# Shaping a nanobody against archaeal RNA polymerase subunit H

A methionine at the end of a helix offers its flexible, greasy side chain to an approaching binder. It belongs to our target, DNA-directed RNA polymerase subunit H from Archaea, and the binder is a 116-residue nanobody. All structures and binding outcomes here come from computation, not measurement.

Target: MHILQPKHTKISEKDAEELLRKMNISKAQLPKILSTDVGLPEGCNIGDIIKIDRKSGVYFRVVV

Starting nanobody: QVQLQESGGGLVQAGGSLRLSCAASGNISDIFYVGWYRQAPGKEREFVAGIDEDGHTYADSVKGRFTISRDNAKNTVYLQMNSLKPEDTAVYYCAAFNFTDLQEYWGQGTQVTVSS

Predicted starting complex, target first:
């Protein structure tokens, strides 16, 4: 599969809790992605945590 | 393997400024997120500020006073600390995170002491 854009995936509540605990932060302390961002998967809601897979690495955002 | 080295700590009077540096070496392409944390005596380590490729965030207690930035050419993340208060006294640690393989790397810490 050829993807020209970074893959965006909504992570589960369990995985989000583990991520936040490992980083010792709250959701409010993650960088943000707007709910209108065209890269978001279908069914995203405010407060969901999105994993972004880039060639440079893996990044996380909270939907606002 | 990634090594992190903090510098820039010291003794400063209230109202003063310090700039902390977190220099990374080793497999630095494995670092996706860098955060500053601090731990005062008898307290738990707490988040201060974080930065990744596109964004940054701050704890409420430091917003407007601290600024996180990075210089990719030097593989260094900075924490500019202005309007320092005695409550900011702590050992400051930088941490780097690689979320592909769930690796985390920590520096040794640098002491910041703010006298009244």
């Amino acid at each position: 599969m050829h993807i020209l854009q970074p893959k965006h995936t909504k992570i589960s509540e369990k995985d989000a809790e583990e991520l936040l605990r490992k980083m010792n932060i709250s959701k409010a302390q993650l960088p943000k992605i707007l709910s209108t961002d065209v890269g978001l998967p279908e069914g995203c809601n405010i407060g969901d945590i999105i994993k972004i897979d880039r060639k440079s690495g893996v990044y996380f955002r909270v939907v606002v | 393997q990634v090594q992190l080295q903090e510098s820039g700590g010291g003794l400063v009077q209230a109202g003063g400024s310090l700039r902390l540096s977190c220099a990374a070496s080793g497999n630095i392409s494995d670092i996706f997120y860098v955060g500053w944390y601090r731990q005062a005596p008898g307290k738990e380590r707490e988040f201060v500020a974080g930065i990744d490729e596109d964004g940054h965030t701050y704890a409420d207690s430091v917003k407007g006073r601290f600024t996180i930035s990075r210089d990719n050419a030097k593989n260094t993340v900075y924490l500019q600390m202005n309007s320092l208060k005695p409550e900011d006294t702590a050992v400051y640690y930088c941490a780097a995170f690689n979320f592909t393989d769930l690796q985390e790397y920590w520096g040794q810490g640098t002491q910041v002491t703010v006298s009244s």

Numbering runs sequentially along each chain, not by an antibody scheme. The methionine is target M23, part of a nonpolar patch with L19, V58 and F60. The site also includes the target's K22, its Q29–P31 stretch, and a strand region bearing R54, Y59 and R61. Every mutation is in the nanobody, and each design is compared with the working design, the best so far.

## 1. F99S

In CDR3, F99 rests against target L19, M23, V58 and F60. What happens with serine there?

Prediction: Binding is weaker, and no reliable pose emerges. A small polar side chain probably leaves this greasy patch uncovered.

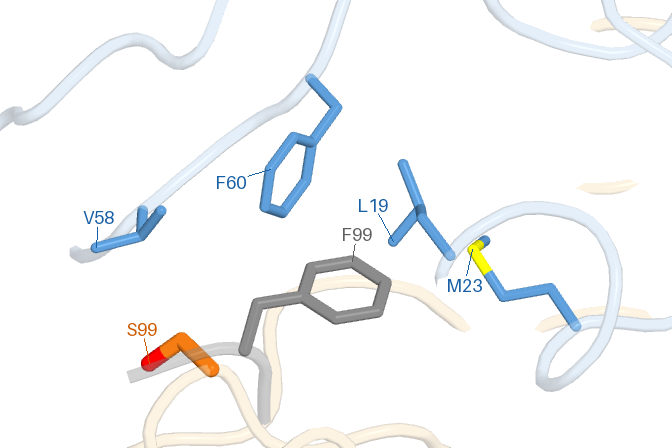
F99S near target L19, M23, V58 and F60, with the old side chain gray, the new one orange and target residues blue. Here and below, any dashes link polar atoms that lie close in one sampled model; the text follows the consensus of the predictions, so the two can differ.

## 2. T57N, E104Y

T57 in CDR2 touches target Q29 and L30, while E104 in CDR3 forms a salt bridge with target K22. How do asparagine and tyrosine compare?

Prediction: The pair underperforms in silico. Its placement is uncertain, and neither mutation can be singled out.

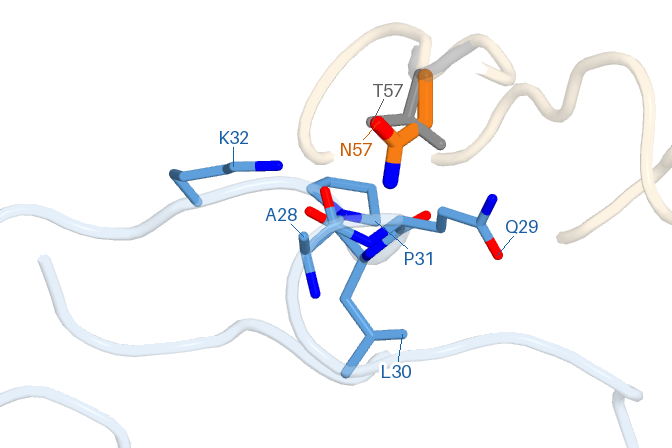
T57N, laid onto the earlier design's pose, near target Q29, L30 and P31.

## 3. Y33W

Y33 in CDR1 leans on target M23. What does a larger ring do?

Prediction: Affinity rises, and W33 enters the working design. It keeps M23 and reaches target P31, so the broader indole plausibly bridges two nonpolar surfaces. Binder T57 gains a hydrogen bond to the target's Q29 backbone, while binder F32 leaves target Y59.

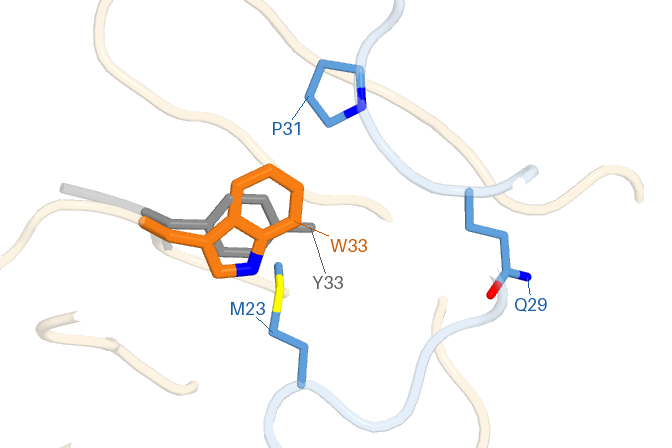
Y33W beside target M23, Q29 and P31.

## 4. F32N, E53L, D54E, E104Q

F32 in CDR1 covers target G57 and V58. In CDR2, E53 hydrogen-bonds to target S56 and Y59, and D54 pairs with target R54. E104 pairs with target K22. What if all four change?

Prediction: This design outperforms in silico, and all four mutations carry forward. L53 lies against target S56 and Y59, E54 against target R54 and Y59, while N32 and Q104 only graze their old partners. Nonpolar packing around the tyrosine may help, but no mutation is isolated.

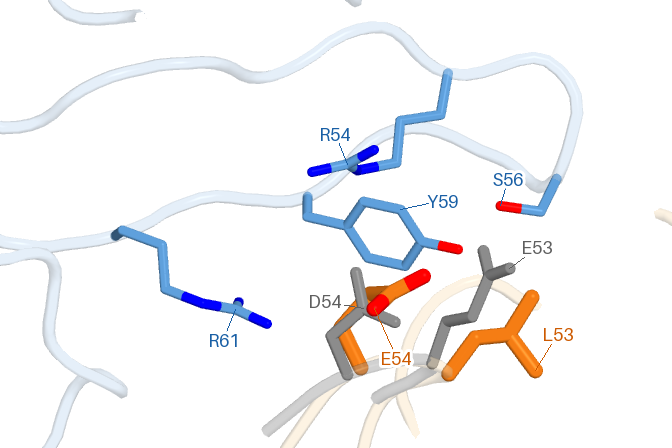
E53L and D54E among target R54, S56, Y59 and R61.

## 5. H56M, L102D

H56 in CDR2 brushes target P31, and L102 in CDR3 lies along target K22. How do methionine and aspartate fare?

Prediction: Affinity is essentially unchanged, so neither is kept. D102 adds a salt bridge to K22, M56 still only brushes P31, and binder W33 loses that proline. An exposed ion pair may barely repay the cost of shedding water.

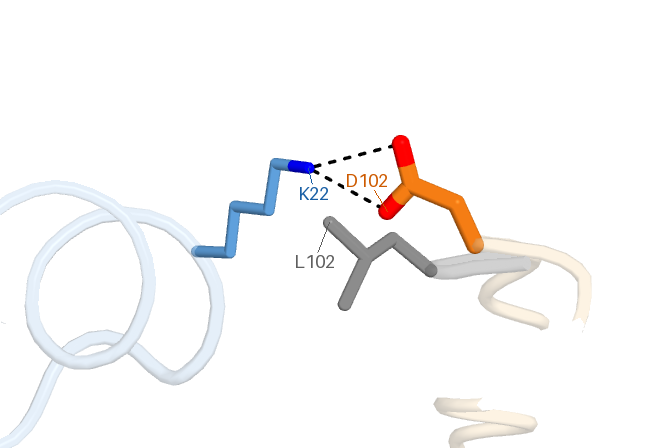
L102D next to target K22.

## 6. N32L

N32 makes only glancing contact with target G57 and V58. What would leucine do?

Prediction: Binding weakens. Yet L32 packs against target S56, G57 and V58, and binder Q104 settles against target K22. These added contacts do not explain the decline.

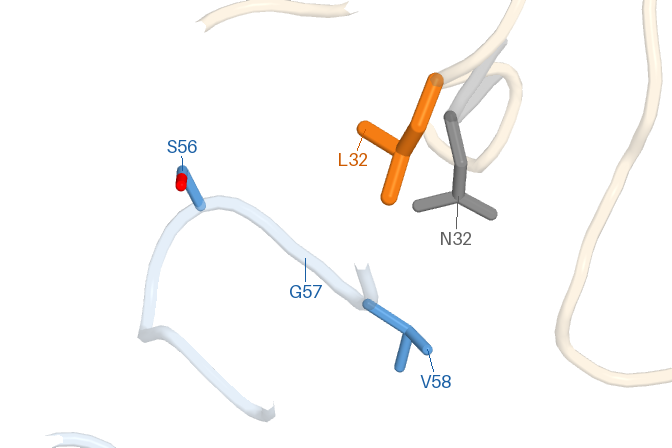
N32L beside target S56, G57 and V58.

## 7. H56W, T57L, T100D, L102W

H56 skims target P31, and T57 bonds to the target's Q29 backbone while touching Q29, L30 and P31. In CDR3, T100 grazes target V58 and L102 meets target K22. What follows from three larger side chains and an acid?

Prediction: Affinity falls sharply, with no dependable pose. Crowding or loss of the threonine hydroxyl could contribute, but the four effects are entangled.

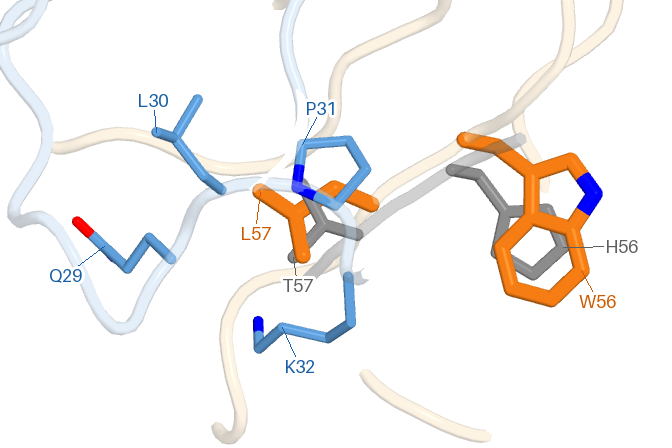
T57L and H56W near target Q29, L30, P31 and K32.

## 8. L102F

L102 rests on target K22. Does an aromatic ring change matters?

Prediction: Binding is about the same, and leucine stays. F102 touches target L19 as well as K22, to no evident benefit, suggesting a tolerant position.

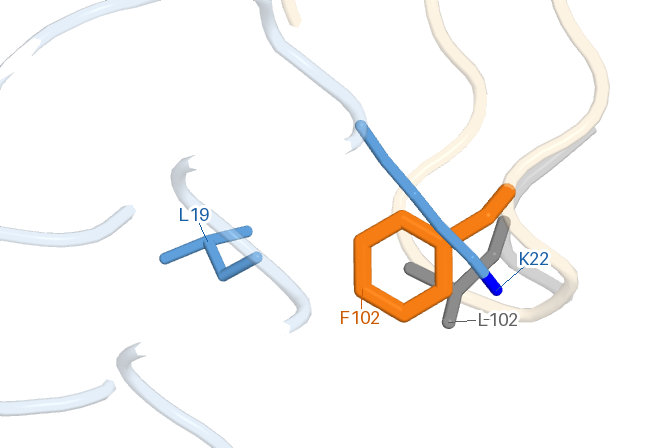
L102F with target L19 and K22.

## 9. F99L

F99 spans target L19, M23, V58 and F60. How does leucine serve here?

Prediction: Binding is stronger, and L99 joins the working design. It contacts only target M23 and F60, while binder N32 gains a hydrogen bond to the target's V58 backbone. Unlike serine, leucine keeps the patch covered with hydrocarbon, and its smaller size may let CDR1 settle.

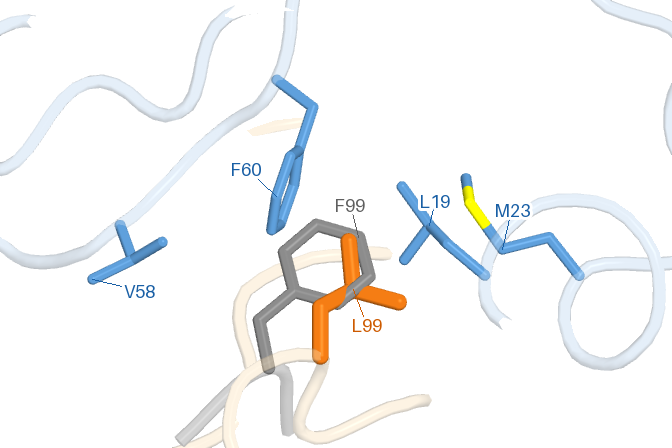
F99L against target L19, M23, V58 and F60.

## 10. T57L

T57 hydrogen-bonds to the target's Q29 backbone and nestles against Q29, L30 and P31. What does leucine alone do?

Prediction: The design underperforms badly in silico. L57 still touches Q29 and P31 but cannot make the bond, and binder E54 loses its packing against target R54. This spot probably needs a small side chain with a hydroxyl.

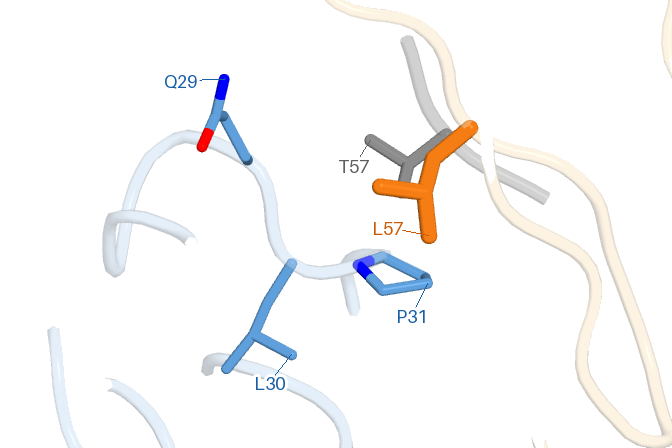
T57L beside target Q29, L30 and P31.

## 11. L53V, E54N, G55F, L99F

L53 contacts target G57 and Y59. E54 touches target Y59 and now forms a salt bridge with target R54. G55 in CDR2 grazes target R61, and L99 covers target M23 and F60. How does this combination fare?

Prediction: Affinity drops steeply. V53 keeps only Y59, N54 has no lasting contact, F55 meets target P31, and F99 regains its earlier partners. Binder Q104 bonds to the target's K22 backbone, but binder T57 and L102 lose packing. Reversing F99L probably costs something, and the CDR2 changes may add to it.

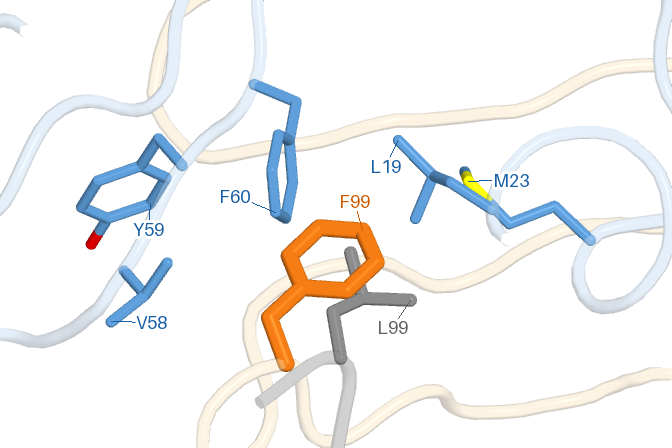
L99F among target L19, M23, V58, Y59 and F60.

## 12. G55A

G55 sits just within reach of target R61. What does one methyl group do?

Prediction: Affinity holds level, and glycine remains. A55 touches target P31, but binder L53 loses target G57 and binder E54 loses target Y59. The gain and losses may cancel.

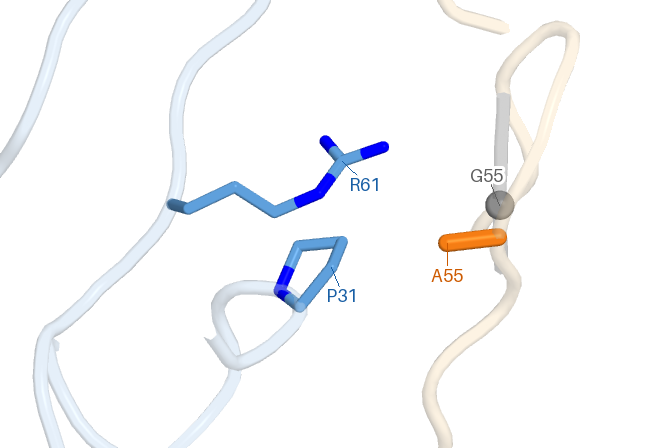
G55A with target P31 and R61.

## 13. N32K, D52N, L53S, F97H

N32 bonds to the target's V58 backbone. D52 in CDR2 touches target Y59 and pairs with target R61. L53 meets target G57 and Y59, and F97 in CDR3 meets target K22 and M23. What happens with these four polar replacements?

Prediction: Binding is much weaker, and the nanobody finds no convincing position. Lost charge pairing and reduced nonpolar surface are both plausible causes.

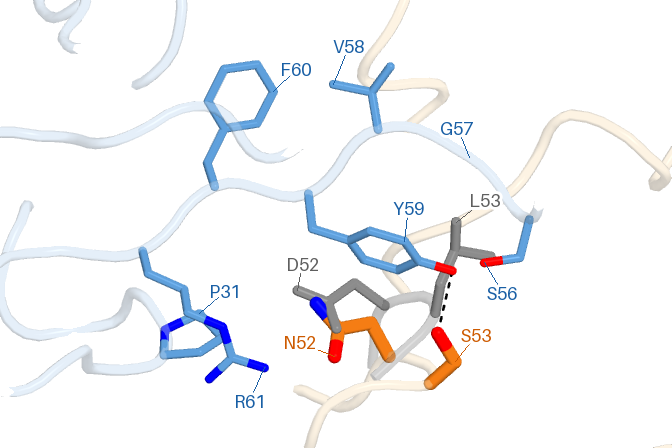
D52N and L53S near target P31 and the stretch from S56 to R61.

## 14. D52L

D52 lies against target Y59 and forms a salt bridge with target R61. How does an uncharged side chain of similar shape compare?

Prediction: Affinity falls a long way, leaving no trustworthy pose. This single mutation suggests that the carboxylate facing R61 anchors CDR2, consistent with the earlier design containing D52N.

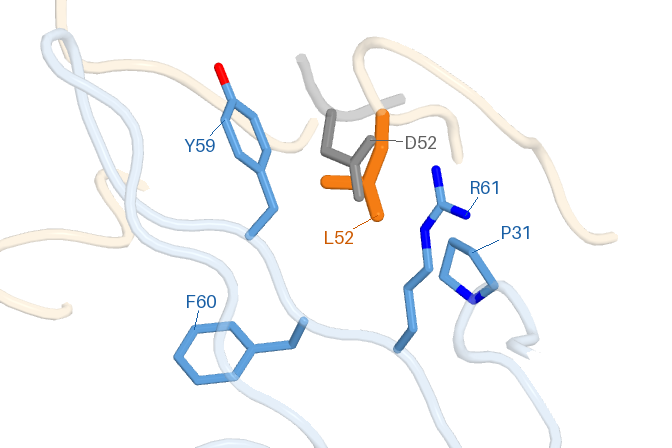
D52L near target P31, Y59, F60 and R61.

## 15. I28T, G55A, D101V, L102S

I28 in CDR1 and D101 in CDR3 have no persistent target partners. G55 skims target R61, and L102 lies on target K22. What do these replacements bring?

Prediction: The design performs comparably in silico, and none is adopted. T28 and V101 stay clear of the target, A55 touches target P31, and S102 hydrogen-bonds to K22. Binder E54 gains a bond to target Y59, while binder F97 loses K22. These positions appear forgiving, though offsetting effects are possible.

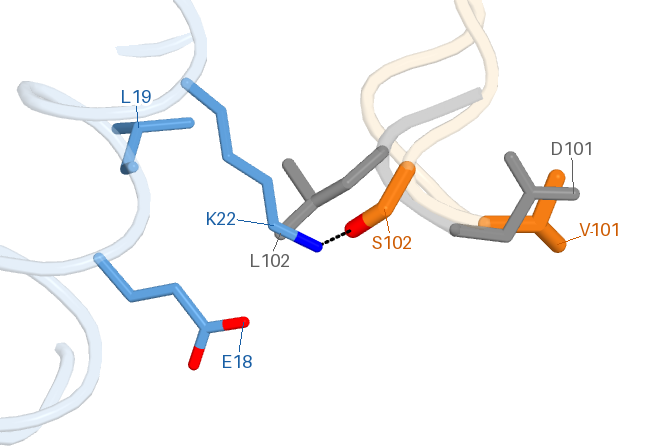
L102S and D101V near target E18, L19 and K22.

## 16. N32L

With L99 in place, N32 hydrogen-bonds to the target's V58 backbone. How does leucine fare in this setting?

Prediction: Binding is again weaker. L32 trades the bond for packing on target S56, G57 and V58. In the nanobody framework, Y37 shifts from target M23 to I25, and R45 loses its backbone bond to target N24. A polar residue may suit this exposed backbone, but the lost V58 bond cannot be the whole reason, since leucine also underperformed before it appeared.

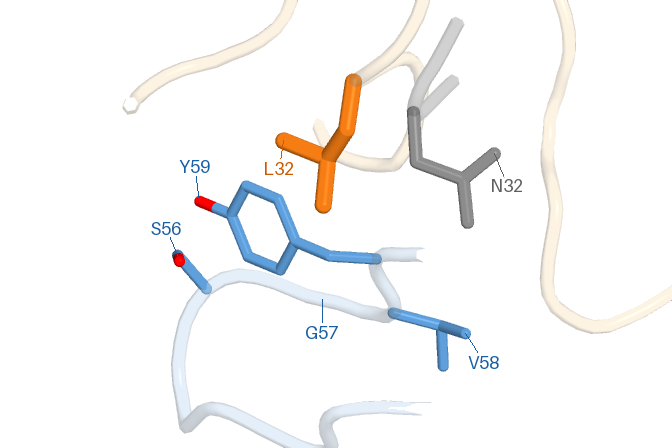
N32L alongside target S56, G57, V58 and Y59.

## 17. T100F

T100 is only lightly in touch with target V58. What about phenylalanine?

Prediction: Affinity falls. F100 packs against V58, but binder R45 loses its backbone bond to target N24. The ring may nudge the nanobody out of its seat.

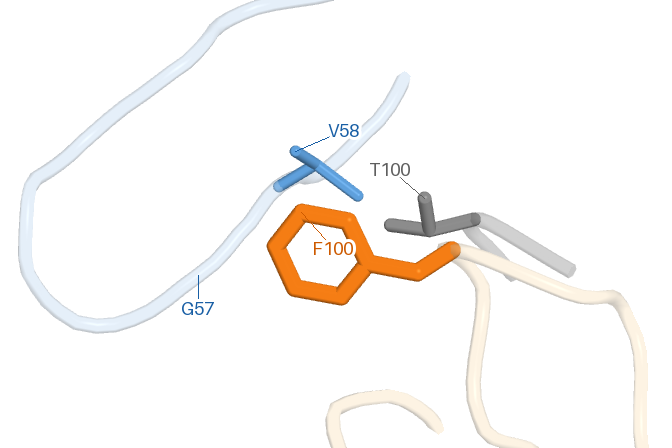
T100F beside target G57 and V58.

## 18. T57S, D101V

T57 bonds to the target's Q29 backbone and touches Q29, L30 and P31, while D101 has no stable partner. What do serine and valine do together?

Prediction: Affinity rises, and both enter the working design. S57 retains the bond and the P31 contact, and V101 stays off the target. Binder L102 gains target L19, while binder F97 loses target K22. A slimmer hydroxyl side chain may fit more easily, though valine could act indirectly on CDR3.

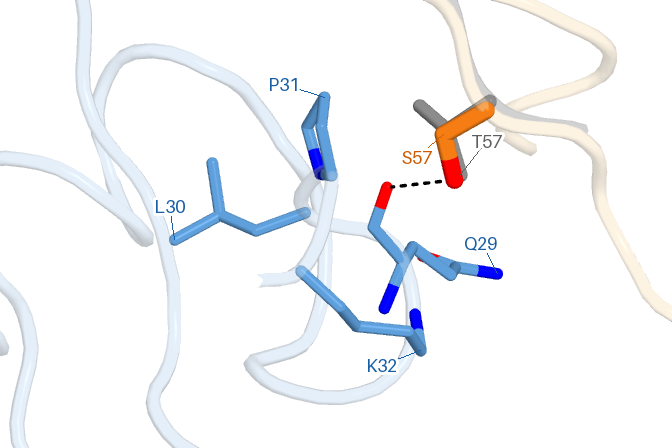
T57S near target Q29, L30, P31 and K32.

## 19. S57A

S57 bonds to the target's Q29 backbone and touches P31. What if its hydroxyl goes?

Prediction: Alanine underperforms in silico. It keeps P31 but loses the hydrogen bond, suggesting that small size alone is insufficient.

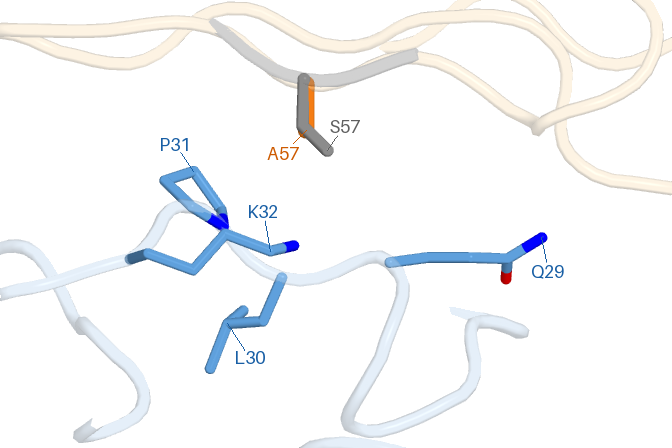
S57A near target Q29, L30, P31 and K32.

## What this target wants

Design 18 is the best overall, carrying F32N, Y33W, E53L, D54E, T57S, F99L, D101V and E104Q. Its predicted binding is far stronger than the start's, with moderate confidence in the modelled interface.

Final nanobody: QVQLQESGGGLVQAGGSLRLSCAASGNISDINWVGWYRQAPGKEREFVAGIDLEGHSYADSVKGRFTISRDNAKNTVYLQMNSLKPEDTAVYYCAAFNLTVLQQYWGQGTQVTVSS

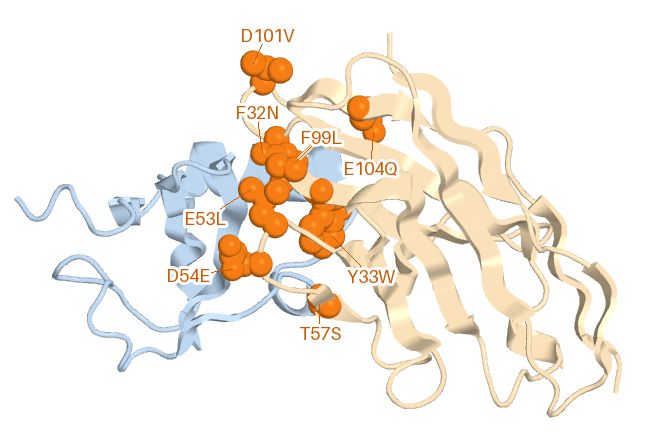
The final complex, with the target pale blue, the binder pale orange and side chains that differ from the start as orange spheres.

The predictions favor nonpolar cover around target M23. Binder W33 bridges it to target P31, F97 and Y37 flank it, and leucine at 99 suits the patch better than phenylalanine or serine. Binder F47 rests on target I25 and Q29.

They also favor a few well-placed polar groups: aspartate at binder 52 facing target R61, a small hydroxyl side chain at 57 for the target's Q29 backbone, and asparagine over leucine at 32 beside the target's V58 backbone. Binder L53 and E54 pack on target Y59, although their individual value is untested. Binder position 102 accepts varied chemistry near target K22.

The predictions argue against removing the acid at binder 52 or the hydroxyl at 57, and against adding greasy bulk at 32, 57 or 100 merely to touch more of the target.